A nanobody against a TfoX C-terminal domain-containing protein

The binder covers a surface of helices and adjoining loops, including the tail of the target chain, where hydrophobic side chains lie among charged ones. The target is a TfoX C-terminal domain-containing protein from unclassified Betaproteobacteria, possibly a single domain of it, and the binder is a 124-residue nanobody (VHH).

Target sequence: MGCPACGLEHGLPEADIPLADVPNLGKVSAGWLQQVGLRTFADLQAMGSVRAWLLIEALGIKPSLNLLYAMEGALHGSHWLEVKRQRKTELLTQLEASREQGLI

Starting nanobody: QVQLVESGGGLVQAGDSLRLACAASGIGILVLVMGWFRQAPGKEREYIARIKPATGDTYYADSVKGRYTISRDNAKNTAYLQMNSLKPEDTANYYCAATVVLLLGPRRVVQDYWGQGTQVTVSS

Computed backbone of the complex, before any changes:
């Protein structure tokens, strides 16, 4: 039996699922992701949570860190609250490193 | 088709200033990030600075912080790199780069573009 809240075995969505249907994500965040070229779970997998968050920020939107945790949780089959509790410092370090090593 | 048009490089003396420009040409584009890398002979490419045109938010590498200033003119899709107090160590090929959303087409696409590079040489 997979995750009861999402109904998926070990929490990973199918690659072609639209982002609005991905657990942890909603219509608003899926819309923001669509503005930077992401439509499906596979697109998010390819870009990664940190770059996606930074591109949304580059649009002039002020995404919350909860969105970062939500995307990371979706990518790894974890609830965003678990990501926040256990990986916040790691993910913030990745954000800063991306700003130092790339165009974001 | 998007192109980055670079200008402003050249030969200067230590202590001089120089201003680079990078213009993103093309129709139906939204520039999310513009910036510069540099590469000196025999060295790894170094990320120097970038600006997010929508917000004006900037980042500078420690090696140039306080000496370089990046700015933008959104009407021209152009970023400028003002380089002050230049040192021989700043000698490098400077590459403009941009992250752009392509708005024309069936869906939006994010693409990275690179300029051809412009040489900056700082003599003693």
């Amino acid at each position: 039996m997979g995750c009861p809240a999402c109904g998926l075995e070990h929490g990973l969505p199918e690659a072609d699922i639209p982002l609005a249907d991905v657990p942890n994500l909603g219509k608003v965040s899926a819309g923001w992701l669509q503005q930077v070229g992401l439509r499906t779970f596979a697109d998010l997998q390819a870009m990664g949570s940190v770059r996606a968050w930074l591109l949304i920020e580059a649009l002039g939107i002020k995404p919350s860190l909860n969105l970062l945790y939500a995307m990371e949780g979706a990518l790894h089959g974890s609830h965003w609250l678990e990501v926040k509790r256990q990986r916040k410092t790691e993910l913030l370090t990745q954000l800063e490193a991306s700003r130092e090593q790339g165009l974001i | 088709q998007v192109q980055l048009v670079e200008s402003g490089g050249g030969l200067v003396q230590a202590g001089d200033s120089l201003r680079l420009a990078c213009a993103a040409s093309g129709i139906g584009i939204l520039v999310l990030v513009m910036g510069w890398f540099r590469q000196a002979p025999g060295k790894e490419r170094e990320y120097i600075a970038r600006i997010k045109p929508a917000t004006g938010d900037t980042y500078y590498a420690d090696s140039v912080k306080g000496r370089y200033t990046i700015s933008r003119d959104n009407a021209k899709n152009t970023a400028y790199l003002q380089m002050n107090s230049l040192k021989p160590e700043d000698t490098a090929n400077y590459y403009c780069a941009a992250t752009v959303v392509l708005l024309l087409g069936p869906r939006r696409v994010v693409q990275d573009y690179w300029g051809q590079g412009t040489q900056v040489t700082v003599s003693s």

All structures and binding outcomes here are computed, and none has been checked by experiment. Residues are numbered sequentially along each chain, not by an antibody scheme, and every mutation is in the binder.

1. Our model suggests that V110N, in CDR3, severely hinders recognition of the target compared with the starting design. The valine rests against target V36 and L55, whereas the asparagine variant cannot be placed reliably. A polar amide probably loses its water here without finding hydrogen-bond partners in return.

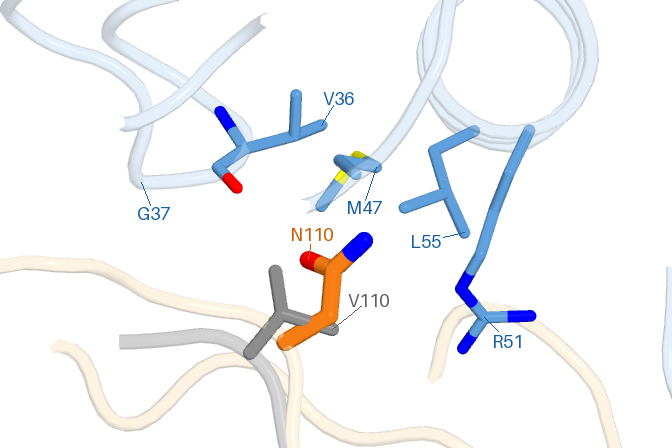
V110N laid onto the earlier pose, with the old side chain gray, the new one orange and target V36, G37, M47, R51 and L55 blue. In every panel, a dashed line is a polar contact in that particular model; the discussion ignores those that don't recur across predictions.

2. Against the starting design, the CDR1 variant L32D is predicted to bind much more weakly. The leucine sits on a hydrophobic patch of target L55, A58 and L59, and with aspartate no dependable binding mode emerges. The cost of burying a charge on that patch is the likely cause.

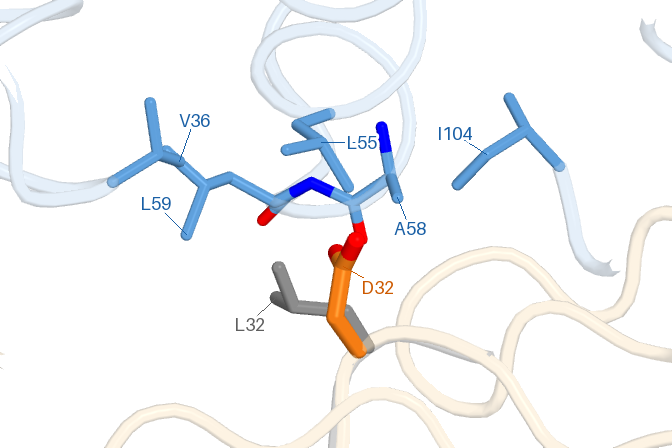
L32D laid onto the earlier pose, near target V36, L55, A58, L59 and I104.

3. By the model's reckoning, the CDR3 variant D112Y is a weaker binder than the starting design. The aspartate forms a salt bridge with target R51. With tyrosine the nanobody docks differently, and the ring meets target C3, P4 and H10, which suggests that the charge pair helps set the original orientation.

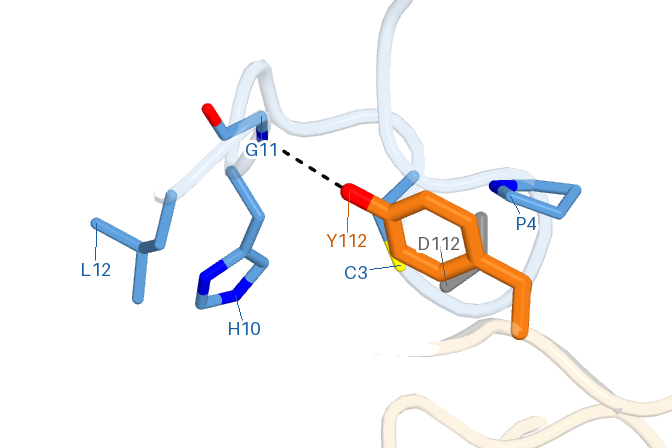
D112Y with the old binder laid onto the new pose, near target C3, P4 and H10.

4. If R50H, in CDR2, is tested, it should come out ahead of the starting design. The arginine only grazes target R99 and L103, while histidine lies against target G102 and hydrogen-bonds to the backbone of I104. Elsewhere, binder T99 gains a hydrogen bond to target R51 and binder V101 reaches target V36, while binder L32, Y59 and V110 lose contact with target A58, E100 and V36, respectively. A shorter, mostly neutral side chain may fit the tail better, although the gain could also lie in these wider shifts. R50H is carried forward.

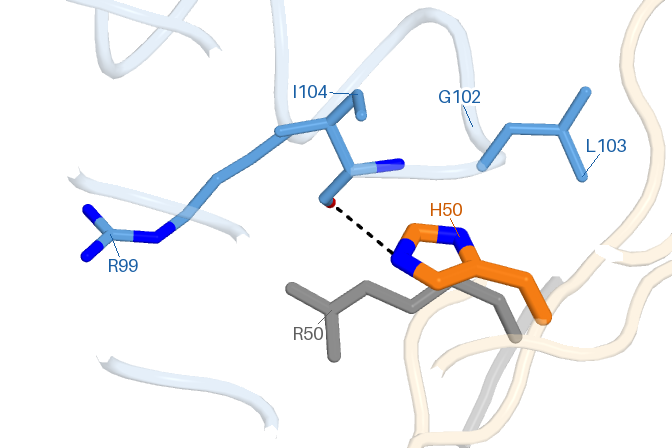
R50H beside target R99, G102, L103 and I104.

5. A98M, in CDR3, likely makes the nanobody a tighter binder than the best design so far. The alanine brushes target L103 and the methionine has no consistent target partner, so contacts do not explain the gain. An effect on the binder's own packing is one possibility. A98M is kept alongside R50H.

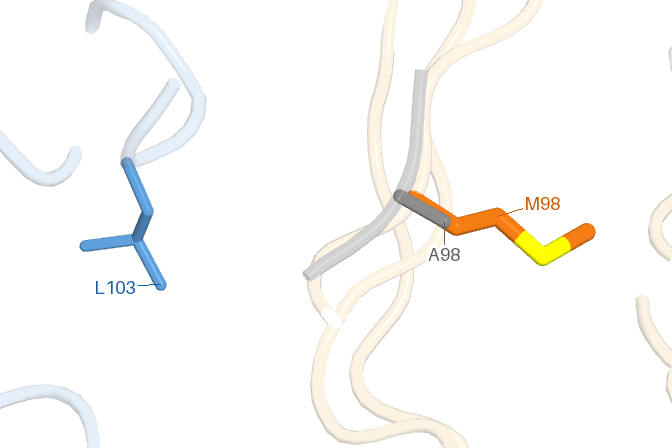
A98M beside target L103.

6. Our model suggests that the reversion H50R hardly affects recognition of the target. Histidine's contact with target G102 gives way to an arginine hydrogen bond with the backbone of target I104. Binder Y47 and Y59 also gain hydrogen bonds to the target backbone at G102 and E100. With M98 present, the two arrangements seem comparable, and H50 stays.

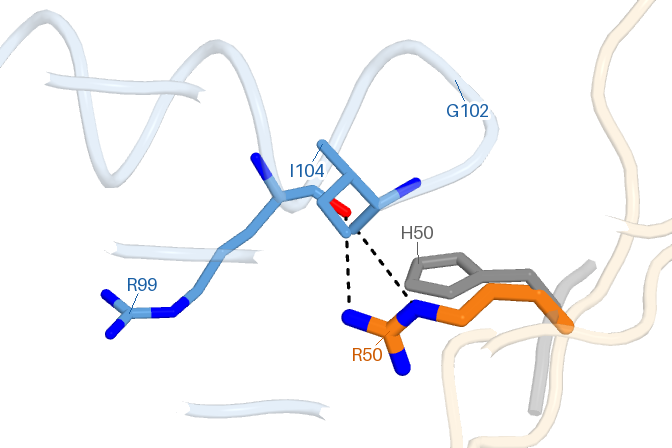
H50R beside target R99, G102 and I104.

7. V110N, now made alongside R50H and A98M, is predicted to bind far more weakly than the best design so far. Here the valine only skims target V36, M47 and L55, yet asparagine again leaves the docking uncertain. Even a lightly engaged position may need to match its nonpolar surroundings.

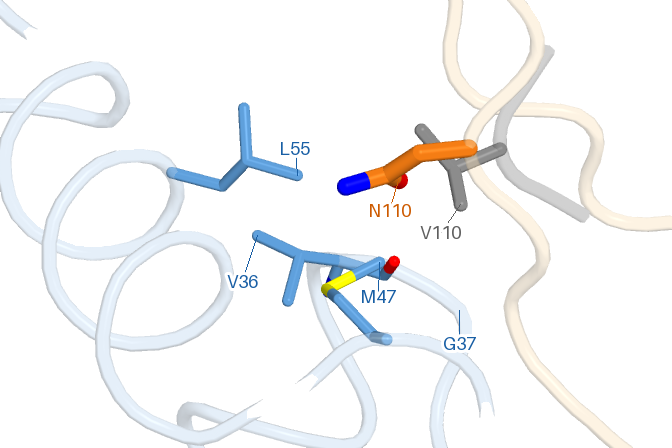
V110N laid onto the earlier pose, near target V36, G37, M47 and L55.

8. By the model's reckoning, the M98I variant is a weaker binder than the best design so far. Neither residue holds a lasting contact with the target, and binder V110 even regains its contact with target V36, so the interface offers no clear explanation. Beta-branched isoleucine may fit the base of CDR3 less well than flexible methionine.

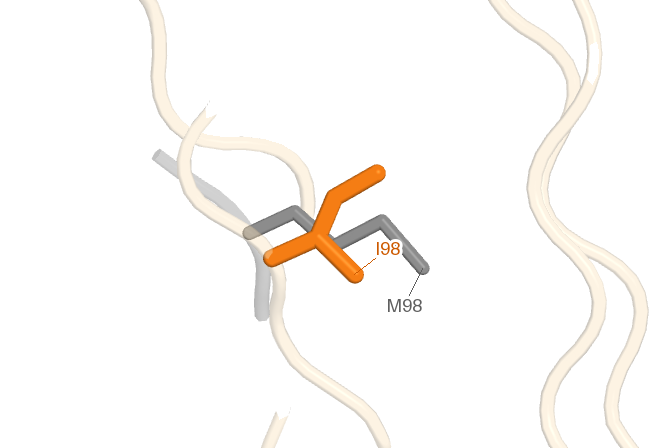
M98I, with no target residue close enough to be drawn.

9. If T99Y, in CDR3, is tested, it should come out far behind the best design so far. The threonine makes glancing contact with target R51, L55 and I104, and the tyrosine variant has no well-defined placement. The ring may be too large for the space between the target's helix and tail.

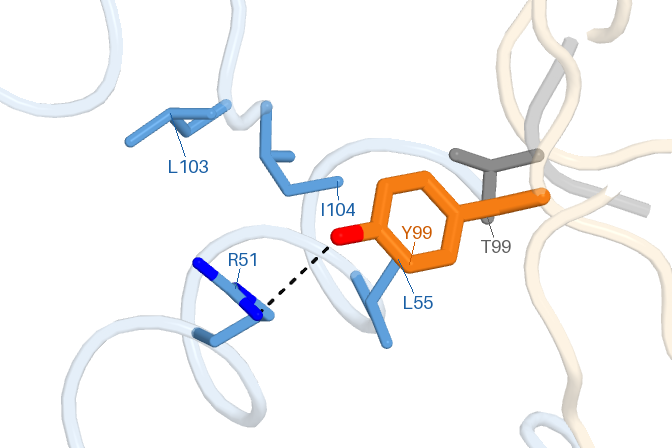
T99Y beside target R51, L55, L103 and I104.

10. R108I, in CDR3, likely makes the nanobody a much looser binder than the best design so far. The arginine lies along target Q35 and hydrogen-bonds to its backbone. An isoleucine side chain cannot donate such a bond, which may be why the model finds no convincing complex.

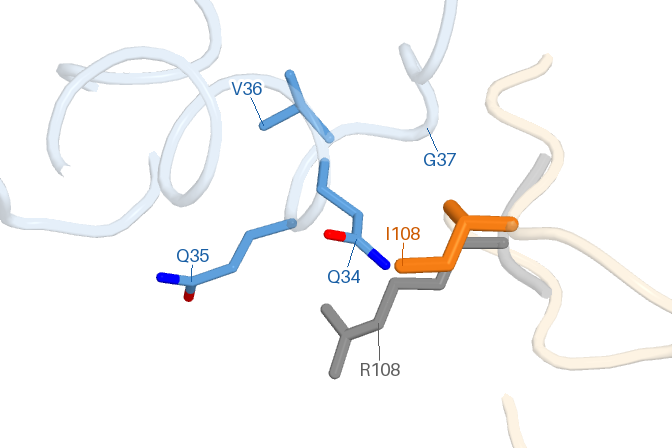
R108I laid onto the earlier pose, near target Q34, Q35, V36 and G37.

11. Our model suggests that T99W greatly hinders recognition of the target. In place of threonine's light contacts with target R51, L55 and I104, there is no trustworthy interface to inspect. As with tyrosine, crowding by an aromatic ring is a plausible cause, and T99 stays.

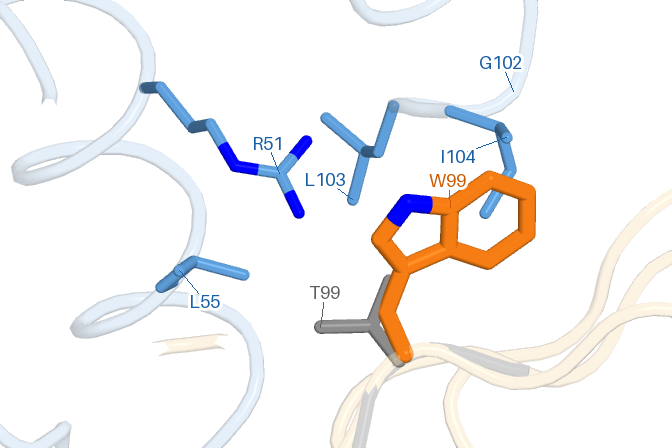
T99W laid onto the earlier pose, near target R51, L55, G102, L103 and I104.

12. The CDR3 variant V109I and the best design so far are predicted to bind about equally. Both side chains just reach target G37, so the extra carbon appears to add little. Binder H50 picks up a contact with target R99 without evident benefit, and V109 stays.

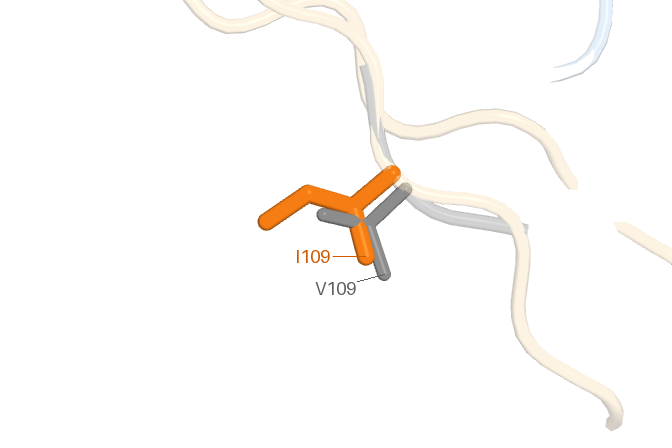
V109I, with no target residue near enough to be shown.

13. By the model's reckoning, the CDR3 variant A97Y is a much weaker binder than the best design so far. In this background the alanine has no persistent target contact, whereas tyrosine hydrogen-bonds to the backbone of target G102 and leans on L103. These added contacts do not account for the loss. The ring may disturb the seating of the tail or the binder's own packing.

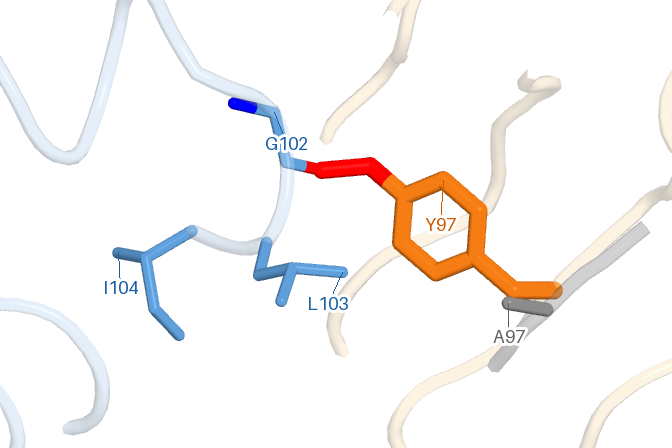
A97Y beside target G102, L103 and I104.

14. If T99D is tested, it should fall well behind the best design so far. Threonine sits at the edge of contact with target R51, L55 and I104, and although aspartate could in principle pair with R51, the variant finds no reliable orientation. Placing a charge beside the two hydrophobic residues probably costs more than such a pairing returns.

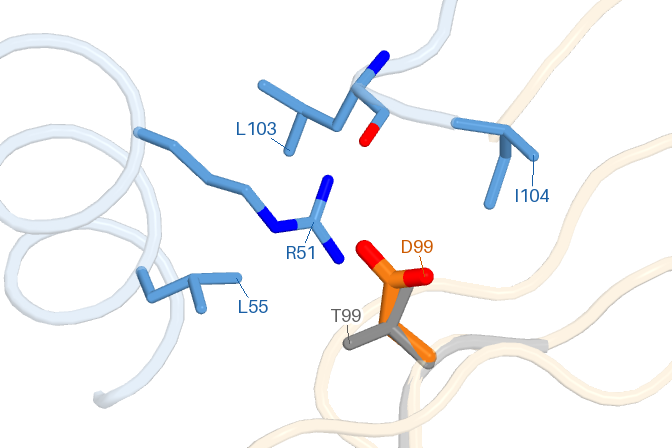
T99D laid onto the earlier pose, near target R51, L55, L103 and I104.

15. V109R likely leaves binding neither tighter nor looser than in the best design so far. Arginine, like valine, has only marginal contact with target G37. Tolerance of both isoleucine and arginine suggests an exposed position at the rim of the interface. The mutation is not kept.

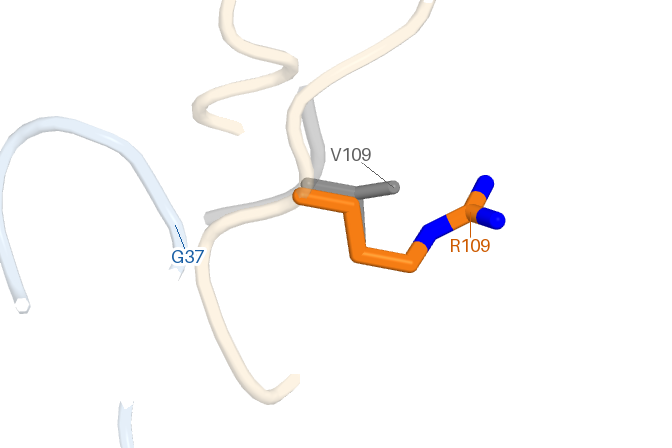
V109R beside target G37.

16. Our model suggests that T99V enhances recognition of the target relative to the best design so far. Where threonine only grazes target R51, L55 and I104, valine settles against L55 and I104, and binder V110 closes onto target V36. Exchanging a hydroxyl for a methyl preserves size while removing polarity. This fits a small hydrophobic space that disfavors tyrosine, tryptophan and aspartate, and T99V is kept.

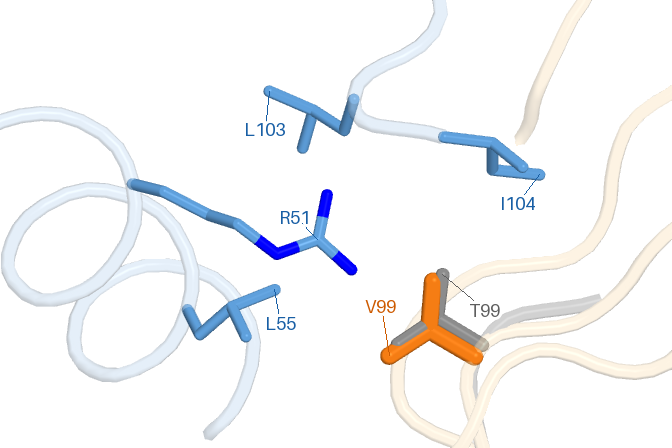
T99V beside target R51, L55, L103 and I104.

The best design overall carries R50H, A98M and T99V. Its interface is modelled with confidence, and it is predicted to bind far better than the starting nanobody.

Final sequence: QVQLVESGGGLVQAGDSLRLACAASGIGILVLVMGWFRQAPGKEREYIAHIKPATGDTYYADSVKGRYTISRDNAKNTAYLQMNSLKPEDTANYYCAMVVVLLLGPRRVVQDYWGQGTQVTVSS

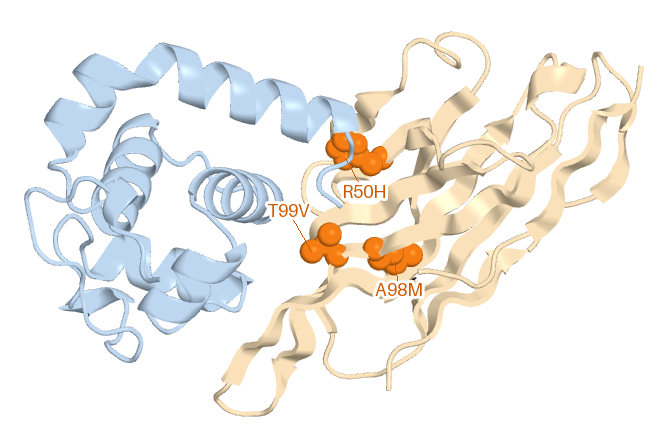
The whole final complex, with the target pale blue, the binder pale orange and the side chains of R50H, A98M and T99V as orange spheres.

The predictions favor a binder that covers target V36, L55, L59 and I104 with aliphatic side chains. On the binder, that means leucine at 32 and valine at 99 and 110, flanked by two polar anchors: R108 for the backbone of target Q35, and D112 for the charge of target R51. In the final model, binder V33, F37, Y47, H50, A97 and W114 also enclose the target's tail, although of these only 50 and 97 are probed by mutation.

Methionine is favored over alanine and isoleucine at binder position 98, for reasons the contacts do not show. With it in place, position 50 accepts histidine or arginine, and 109 accepts valine, isoleucine or arginine. The predictions argue against aspartate at 32 or 99, a polar amide at 110, large aromatic rings at 97 or 99, and giving up either polar anchor.